# Mutating a minibinder against ClpS

The target is the ATP-dependent Clp protease adapter protein ClpS from Desulfotalea psychrophila.

Target sequence: MTEDKQQSDSATIDDIETREPPMYRVLIHNDDYTSMDFVVAILMQIFSKTEAVAEEIMLTVHSSEVGVAGLYTHEIAETKVAIVHQLAEQNEFPLRCSLEKE

Starting binder: SKKSLSELMEALGQFNYYIYAQKLLQLLAVIEKMPDKEKYFKKARKLREKVIKNVNSGEGKKLADLIEAFLEKAKKGPVTDEDLDDLFDKALA

Predicted complex (target, then binder):
């Protein structure tokens, strides 16, 4: 009965790499030194947010200590985090992102 | 009062890395659609590191130009494993 509903010839979504790969949230963390303009710029340019959405996320980071920058597959998420960390370092900001598996 | 990321990077002398990072992200978007993506993700990580090391030199520009040439081909039609192999063989040589 449950086996018939699962279908023995059907791969689960987790077993089909091209259909539903694991997704990761990129989290942006609050700090006291990174400028609000830099956070908005990162969200717009690296995470493809509109200005309005980027400002909303930035305010959430400030008020709640963490915000969600976007949802991506693992390699894309890791690379965006690495790019943000490099850009922050070059601008002398301590801004940090992390990954959280969905 | 809000500055674009490119304006912020130019004021701090970091415009090259911003531009090259965008090309690397576009490259990853193409790789993600390939059956052999994990192989090419590993090579793309090495390419990103090489770009960072060479960001303000002619070698960095050559790497960025190689990526851009591949991306232009990808806009015109499907790309193959041979196209990616050619890119990475040239860039990581």
């Amino acid at each position: 009965m449950t086996e018939d509903k699962q279908q023995s010839d059907s791969a689960t979504i987790d077993d089909i790499e091209t259909r539903e790969p694991p997704m990761y949230r990129v989290l942006i963390h609050n700090d006291d030194y990174t400028s609000m303009d830099f956070v908005v710029a990162i969200l717009m340019q690296i995470f493809s947010k509109t200005e309005a959405v980027a400002e909303e996320i930035m305010l959430t980071v400030h008020s709640s200590e963490v915000g969600v920058a976007g949802l991506y597959t693992h390699e894309i998420a890791e690379t965006k985090v690495a790019i943000v960390h490099q850009l922050a370092e070059q601008n002398e900001f301590p801004l940090r992102c992390s990954l959280e598996k969905e | 009062s809000k500055k674009s990321l490119s304006e912020l990077m130019e004021a701090l002398g970091q415009f090259n890395y911003y531009i090259y990072a965008q090309k690397l992200l576009q490259l990853l978007a193409v790789i993600e659609k390939m059956p052999d993506k994990e192989k090419y993700f590993k090579k793309a990580r090495k390419l990103r590191e090489k770009v960072i090391k060479n960001v303000n030199s002619g070698e960095g520009k050559k790497l960025a130009d190689l990526i851009e040439a591949f991306l232009e081909k990808a806009k015109k039609g499907p790309v193959t494993d041979e196209d990616l192999d050619d890119l990475f063989d040239k860039a990581l040589a």

All structures and binding outcomes here are computed predictions, not laboratory measurements.

## Round 1: Ser1 to Gln

Problem: Binder Ser1, in a loop, has no lasting contact with the target. Is mutating it to Gln bad news for predicted binding?

Solution: Yes, predicted binding suffers, and the starting design remains the running best. Gln1 also makes no stable contact. Binder Gln22 loses its hydrogen bond to the backbone of target Gln45, but nothing local explains the decline.

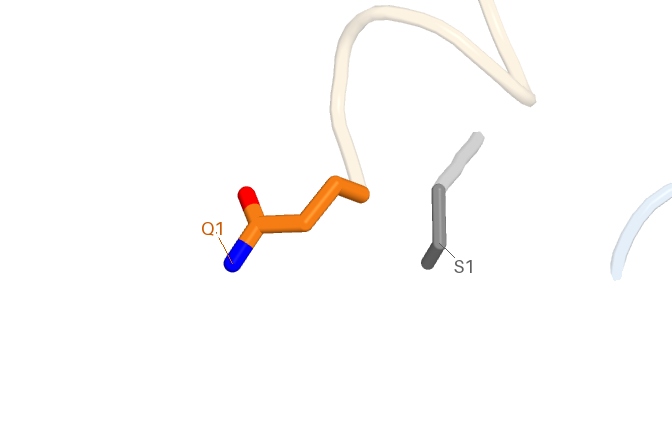
Ser1 to Gln, with the old side chain gray and the new one orange; target residues, otherwise blue, are too distant to appear. Each close-up shows one of several predicted models, with close polar atoms joined by dashes; the text counts only contacts that most of the models share.

## Round 2: Leu28 to Val

Problem: Binder Leu28, in helix 1, rests against target Ile76 and Thr79. Is the Val variant predicted to be a stronger binder than the running best, or a weaker one?

Solution: A weaker one, by prediction, so Leu stays. Val28 keeps target Ile76 but loses Thr79, and the binder shifts. Valine is probably too short to cover this patch.

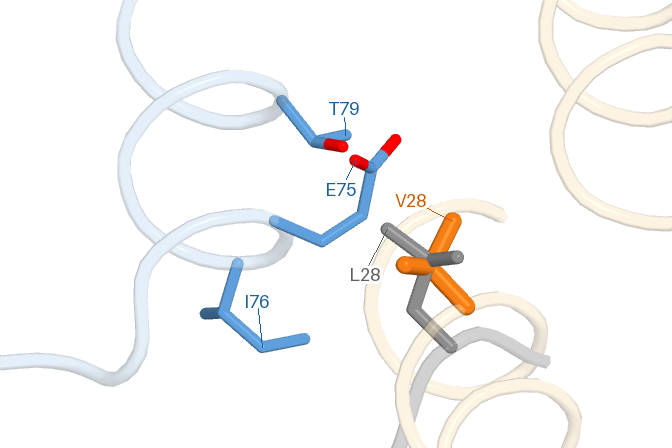
Leu28 to Val, beside target Glu75, Ile76 and Thr79.

## Round 3: Ser4 to Tyr

Problem: Binder Ser4, early in helix 1, makes no consistent target contact. Compared with the running best, does the Tyr version have improved predicted binding?

Solution: Yes, predicted binding improves greatly, and this becomes the running best. The binder settles differently, yet Tyr4 has no stable target partner, so direct contacts do not explain the gain.

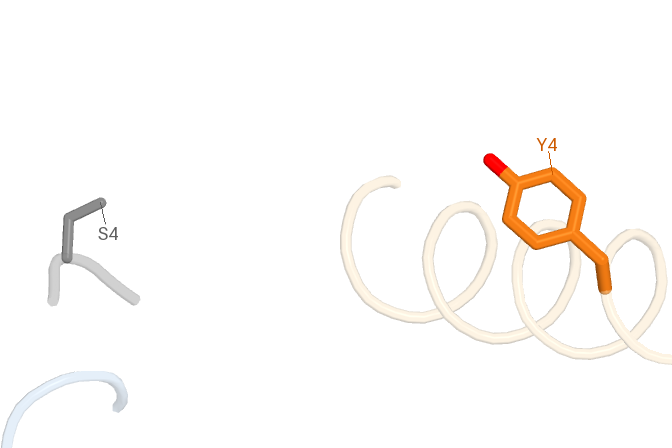
Ser4 to Tyr, with the old binder overlaid on the new pose and no target residue near enough to draw.

## Round 4: Leu28 to His

Problem: Binder Leu28 now lies against target Glu75, Ile76 and Thr79. Does the His variant hold the target more tightly in the model?

Solution: Seemingly not; its predicted grip loosens sharply, and Leu stays. His28 touches target Ile76 and hydrogen-bonds to Thr79, but leaves Glu75, while binder Gln22 and Glu32 lose their hydrogen bonds to the target. A polar ring probably fits here less well than leucine's aliphatic chain.

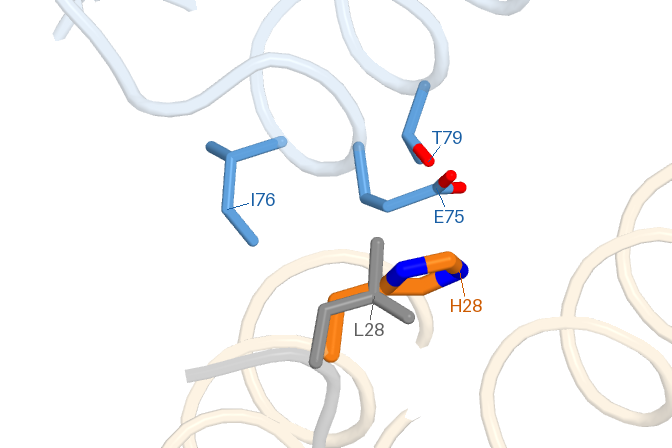
Leu28 to His, beside target Glu75, Ile76 and Thr79.

## Round 5: Leu25 to Gln

Problem: Binder Leu25, in helix 1, nestles against target Thr79, Lys80 and Ile83. What is the predicted effect of Gln on binding?

Solution: Negative, so Leu is kept. Gln25 touches target Ile76 and hydrogen-bonds to Lys80, but gives up Thr79 and Ile83. The new bond apparently cannot repay the lost hydrophobic packing.

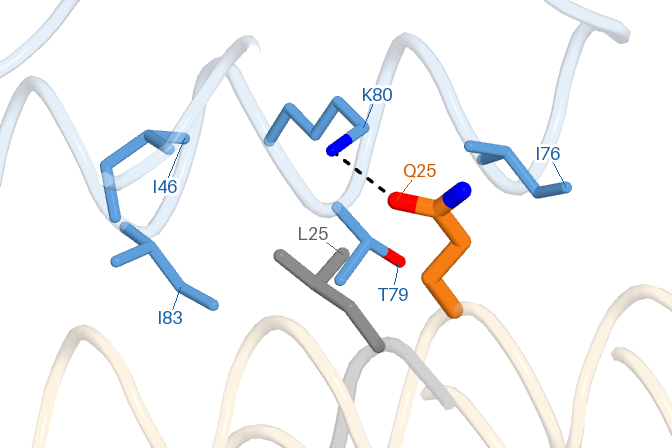
Leu25 to Gln, among target Ile46, Ile76, Thr79, Lys80 and Ile83.

## Round 6: Ala21 to Phe

Problem: Binder Ala21, in helix 1, touches target Ile83. Is mutating it to Phe bad news for predicted binding?

Solution: No, the prediction is neutral, and Ala stays. Phe21 also reaches target Gln86 and Leu87, but the binder moves and its Tyr17, Tyr18 and Leu25 each lose some packing. Gains and losses may cancel.

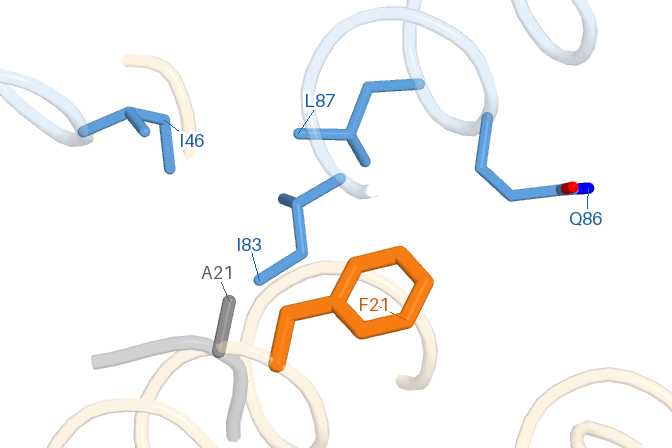
Ala21 to Phe, near target Ile46, Ile83, Gln86 and Leu87.

## Round 7: Tyr17 to Met, Ala29 to Met, Arg48 to Met

Problem: In binder helix 1, Tyr17 contacts target Ile83 and Leu87, and Ala29 grazes Ile76. Binder Arg48, in helix 2, brushes target Thr79, Ala82 and Ile83. With Met at all three, is a stronger or a weaker binder predicted?

Solution: A much weaker one is predicted, and the set is dropped. Met17 adds target Gln86 and Gln90, Met29 still only grazes Ile76, and Met48 lies on target Thr79 and Ala82. Binder Leu25 and Leu28 lose packing, which may matter, but no single mutation can be blamed.

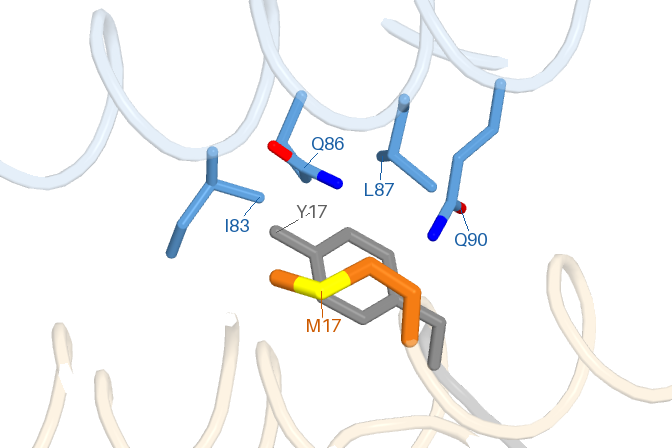
Tyr17 to Met, with target Ile83, Gln86, Leu87 and Gln90.

## Round 8: Gln14 to Trp

Problem: Binder Gln14, in helix 1, only skims target Gln90 and Asn91. Does the Trp version improve on the running best's predicted binding?

Solution: No, predicted binding declines steeply, so Gln stays. Trp14 presses against target Leu87, Gln90 and Asn91, while binder Leu25, Leu28 and Glu32 lose contacts. The bulky ring may tilt the far end of the helix out of place.

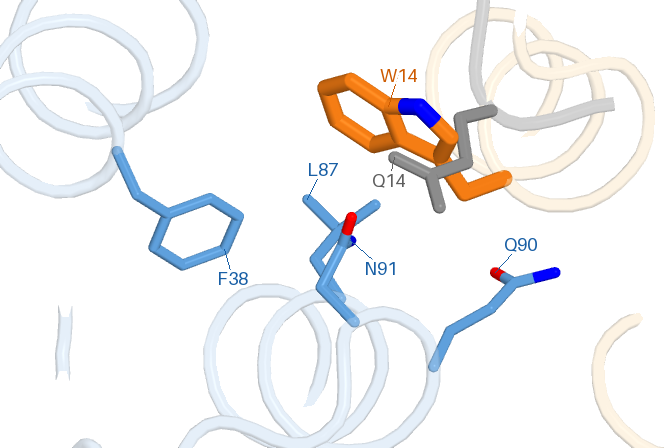
Gln14 to Trp, near target Phe38, Leu87, Gln90 and Asn91.

## Round 9: Tyr17 to Ile

Problem: Binder Tyr17 leans on target Ile83 and Leu87. Is the Ile variant expected to hold on more tightly?

Solution: Seemingly not; its modelled grip loosens, and it is set aside. Ile17 touches target Gln86 and Leu87, but both it and binder Leu25 lose target Ile83. A side chain branched close to the backbone may adapt poorly here.

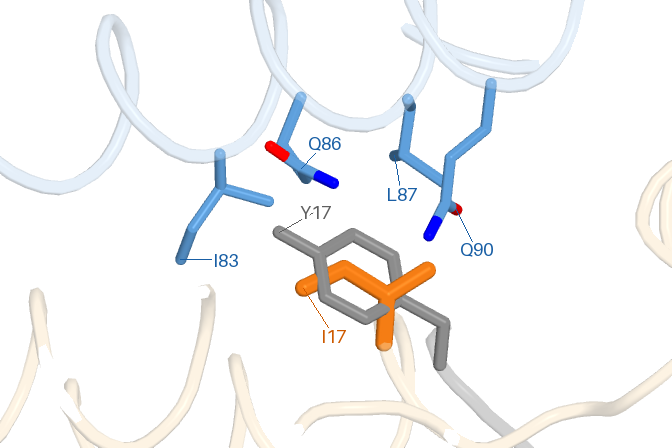
Tyr17 to Ile, with target Ile83, Gln86, Leu87 and Gln90.

## Round 10: Tyr17 to Met, Tyr18 to Phe, Leu28 to Val

Problem: In binder helix 1, Tyr17 touches target Ile83 and Leu87; Tyr18 touches target Gln45, Ile46 and Leu87; and Leu28 touches target Glu75, Ile76 and Thr79. What is the predicted effect of mutating them to Met, Phe and Val, respectively?

Solution: Neutral, so the running best stands. Met17 loses target Ile83, Phe18 adds target Ile42, and Val28 loses target Thr79. Opposing effects may balance, but they cannot be separated here.

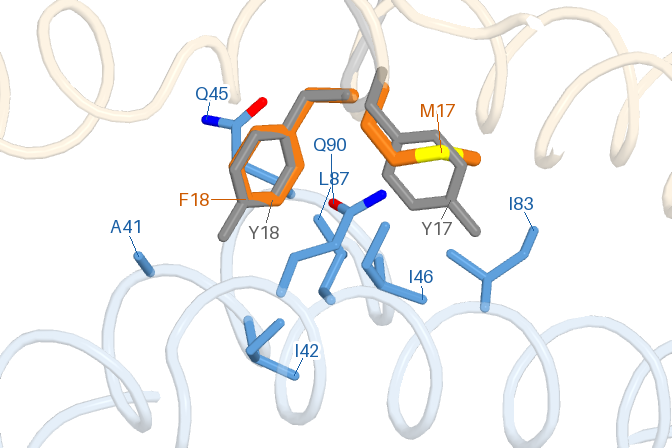
Tyr18 to Phe and Tyr17 to Met, with target residues including Ile42, Gln45, Ile46, Ile83 and Leu87.

## Round 11: Leu8 to Phe, Gly13 to Arg, Tyr17 to Met

Problem: In binder helix 1, Leu8 and Gly13 lack stable target contacts, while Tyr17 meets target Ile83 and Leu87. Is mutating them to Phe, Arg and Met, respectively, bad news for predicted binding?

Solution: No, good news: predicted binding rises slightly, and all three carry forward. Phe8 has no lasting contact, Arg13 reaches target Gln90, and Met17 lies against target Gln86 and Leu87. Long, flexible side chains may suit this partly polar patch, though the credit belongs to the set.

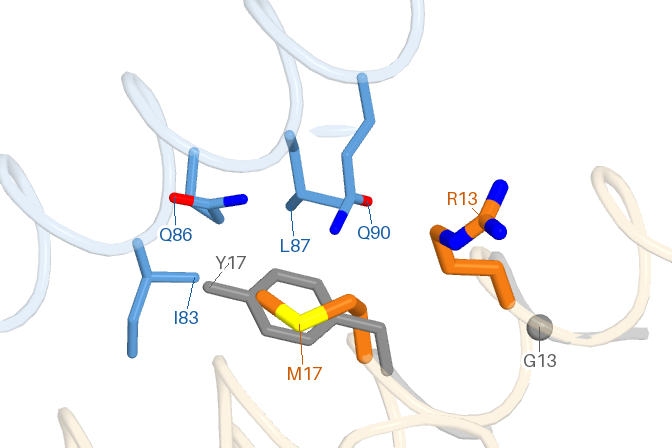
Tyr17 to Met and Gly13 to Arg, with target Ile83, Gln86, Leu87 and Gln90.

## Round 12: Tyr18 to Phe

Problem: Binder Tyr18 sits against target Gln45, Ile46 and Leu87. Which better describes the Phe variant's predicted binding: stronger than the running best, or weaker?

Solution: Weaker, in the model, so Tyr stays. Phe18 keeps those partners and adds target Ile42, so the contacts do not explain the loss. The tyrosine hydroxyl may suit a partly exposed site.

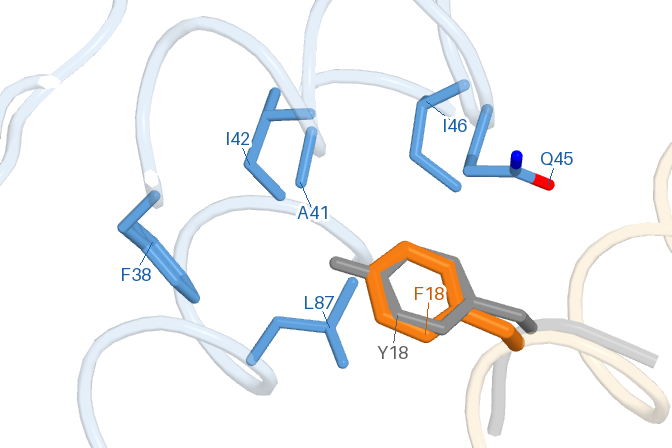
Tyr18 to Phe, among target Phe38, Ala41, Ile42, Gln45, Ile46 and Leu87.

## Round 13: Ile52 to Tyr

Problem: Binder Ile52, in helix 2, touches target Gln86. Compared with the running best, has predicted binding improved in the Tyr version?

Solution: No, predicted binding has declined, and Ile is kept. Tyr52 adds target Leu87 and a backbone hydrogen bond with target Gln90. However, binder Met17 loses target Gln86, and binder Tyr18 loses target Ile46, suggesting that the ring unsettles helix 1.

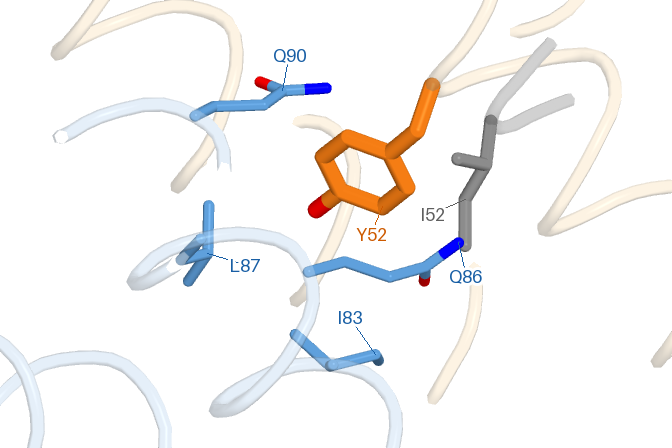
Ile52 to Tyr, beside target Ile83, Gln86, Leu87 and Gln90.

## Round 14: Arg13 to Asn, Met17 to Phe, Ile52 to Ser

Problem: Binder Arg13 touches target Gln90, Met17 touches target Gln86 and Leu87, and Ile52 also meets Gln86. With Asn, Phe and Ser in their respective places, is the binder predicted to hold on more tightly?

Solution: Seemingly not; its computed grip loosens, and none is kept. Asn13 hydrogen-bonds to target Gln45, Phe17 adds target Ile83, and Ser52 hydrogen-bonds to target Gln86. The binder shifts and its Leu25 and Leu28 lose contacts, a possible cost of the combination.

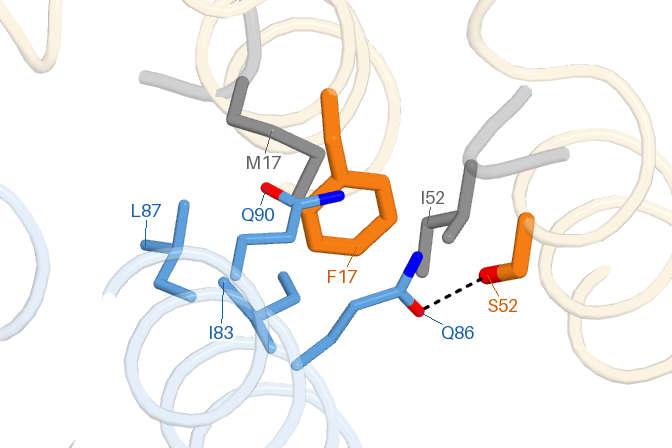
Met17 to Phe and Ile52 to Ser, with target Ile83, Gln86, Leu87 and Gln90.

## Round 15: Tyr18 to Val, Leu25 to Trp, Arg48 to Tyr

Problem: Binder Tyr18 contacts target Gln45, Ile46 and Leu87; Leu25 contacts target Thr79, Lys80 and Ile83; and Arg48 hydrogen-bonds to target Thr79. What is the predicted effect of mutating them to Val, Trp and Tyr, respectively?

Solution: Negative, and strongly so; the running best stands. The variant cannot be placed reliably on the target, so its contacts are unknown. Shrinking one central side chain while enlarging another may spoil the fit, but no mutation is isolated.

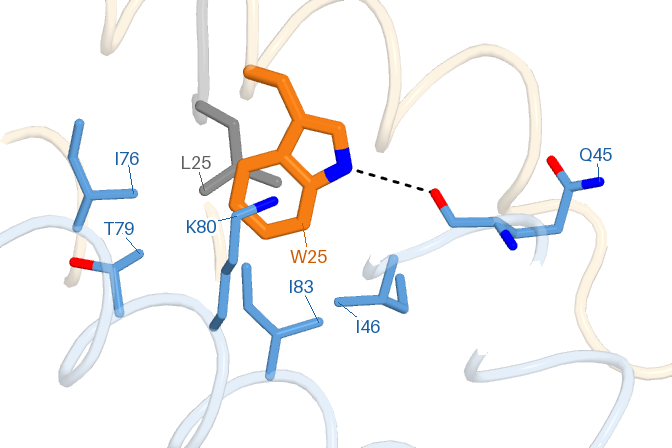
Leu25 to Trp, with target Gln45, Ile46, Ile76, Thr79, Lys80 and Ile83.

## Round 16: Glu32 to Tyr

Problem: Binder Glu32, late in helix 1, touches and hydrogen-bonds to target Thr73. Is Tyr here bad news for predicted binding?

Solution: No, predicted binding is about the same, and Glu stays. Tyr32 keeps those interactions, adds packing with target Glu75 and Ile76, and hydrogen-bonds to the Glu75 backbone. The binder shifts and its Tyr18 loses target Leu87, perhaps offsetting the additions.

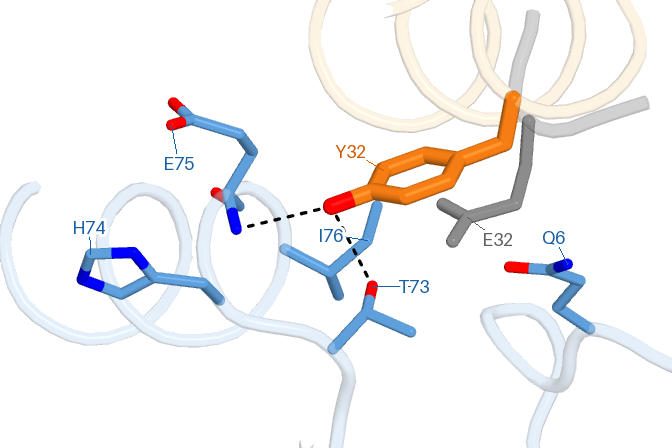
Glu32 to Tyr, near target Gln6, Thr73, His74, Glu75 and Ile76.

## Round 17: Ala64 to Val

Problem: Binder Ala64, in helix 3, has no regular target partner. Is the Val variant predicted to be stronger than the running best, or weaker?

Solution: Neither; it is predicted to bind equivalently, and Ala stays. Val64 likewise makes no lasting contact, which probably explains the indifference.

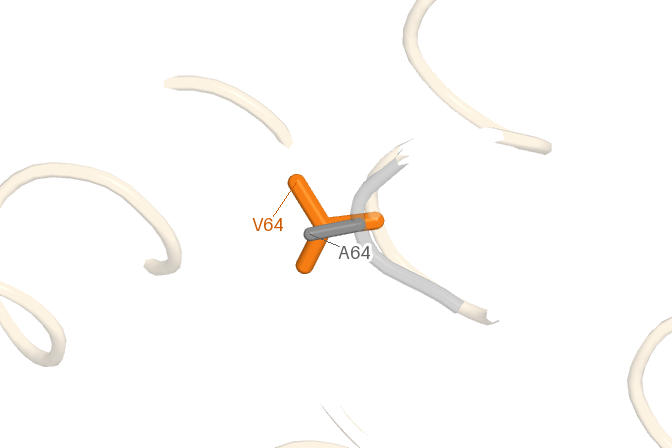
Ala64 to Val, with no target residue close enough to show.

## Round 18: Leu5 to Ala

Problem: Binder Leu5, in helix 1, has no persistent target contact in the running best. Does the Ala version have improved predicted binding?

Solution: Yes, predicted binding improves slightly, making this the running best. Ala5 has no stable contact either, so the interface offers no explanation.

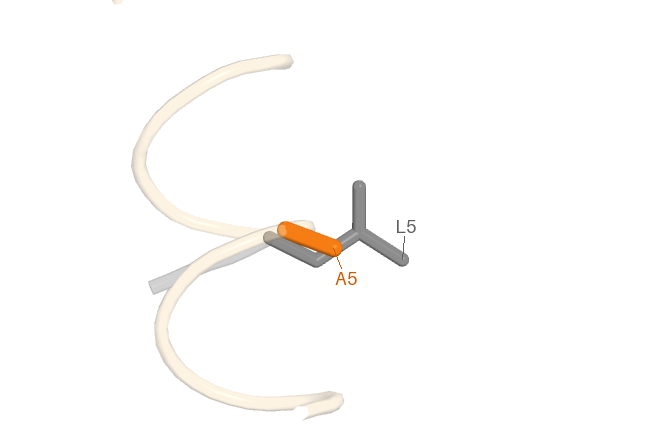
Leu5 to Ala, with no target residue within drawing range.

## Round 19: Gln14 to Ser

Problem: Binder Gln14 now hydrogen-bonds to target Asn91. Does the Ser variant hold on more tightly in the model?

Solution: Seemingly not; its predicted grip stays similar, and Gln is kept. Ser14 also bonds to target Asn91, suggesting that a small polar side chain is enough here.

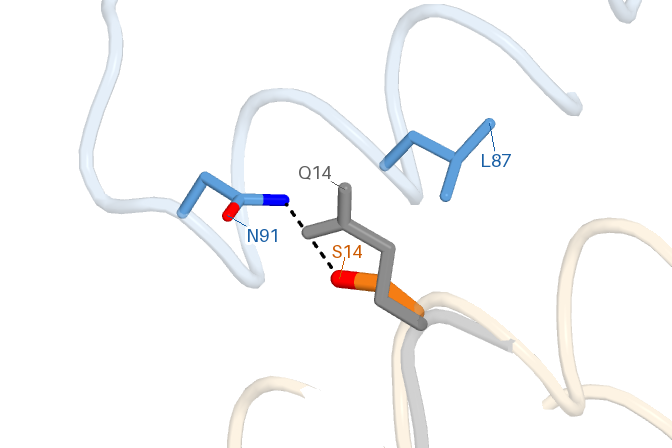
Gln14 to Ser, beside target Leu87 and Asn91.

## The overall best design

The best design comes from round 18 and is predicted to bind far better than the start. It carries Ser4 to Tyr, Leu5 to Ala, Leu8 to Phe, Gly13 to Arg and Tyr17 to Met.

Final binder: SKKYASEFMEALRQFNMYIYAQKLLQLLAVIEKMPDKEKYFKKARKLREKVIKNVNSGEGKKLADLIEAFLEKAKKGPVTDEDLDDLFDKALA

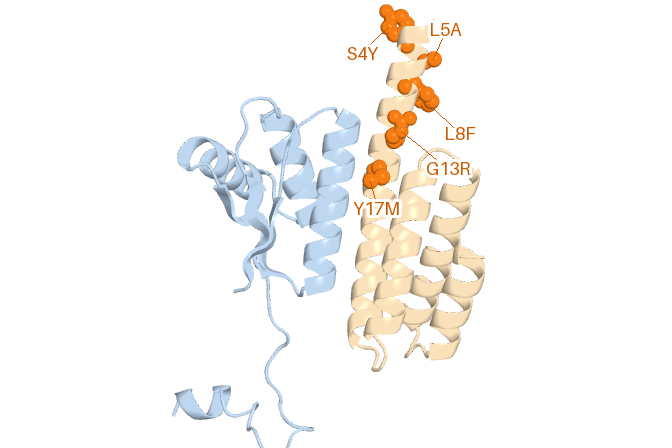
The final complex, with the target pale blue, the binder pale orange and side chains that differ from the start as orange spheres.

## What this target wants from a binder

The predictions favor an interface carried by binder helix 1. They prefer leucine at position 25, against target Thr79 and Lys80, and at 28, against target Glu75, Ile76 and Thr79. Position 18 favors tyrosine over phenylalanine against target Gln45, Ile46 and Leu87. Alanine suffices at 21, facing target Ile83, while 17 accommodates tyrosine or, in combination, methionine against target Leu87.

Polar binder residues surround this core: Arg13 meets target Gln90, Gln or Ser at 14 bonds to target Asn91, Gln22 to the backbone of target Gln45, and Glu or Tyr at 32 to target Thr73. From binder helix 2, Arg48 touches target Ala82 and Ile52 touches target Gln86, while Phe41 lies against target Glu75 and Arg45 forms a salt bridge with it. The predictions also favor binder Tyr4 strongly and Ala5 slightly, for reasons the contacts do not reveal.

They disfavor the polar replacements tried at 25 and 28, valine alone at 28, isoleucine at 17, bulky rings at 14 and 52, and glutamine at 1. Added contacts tend to bring no predicted benefit when the central packing of helix 1 is lost in exchange.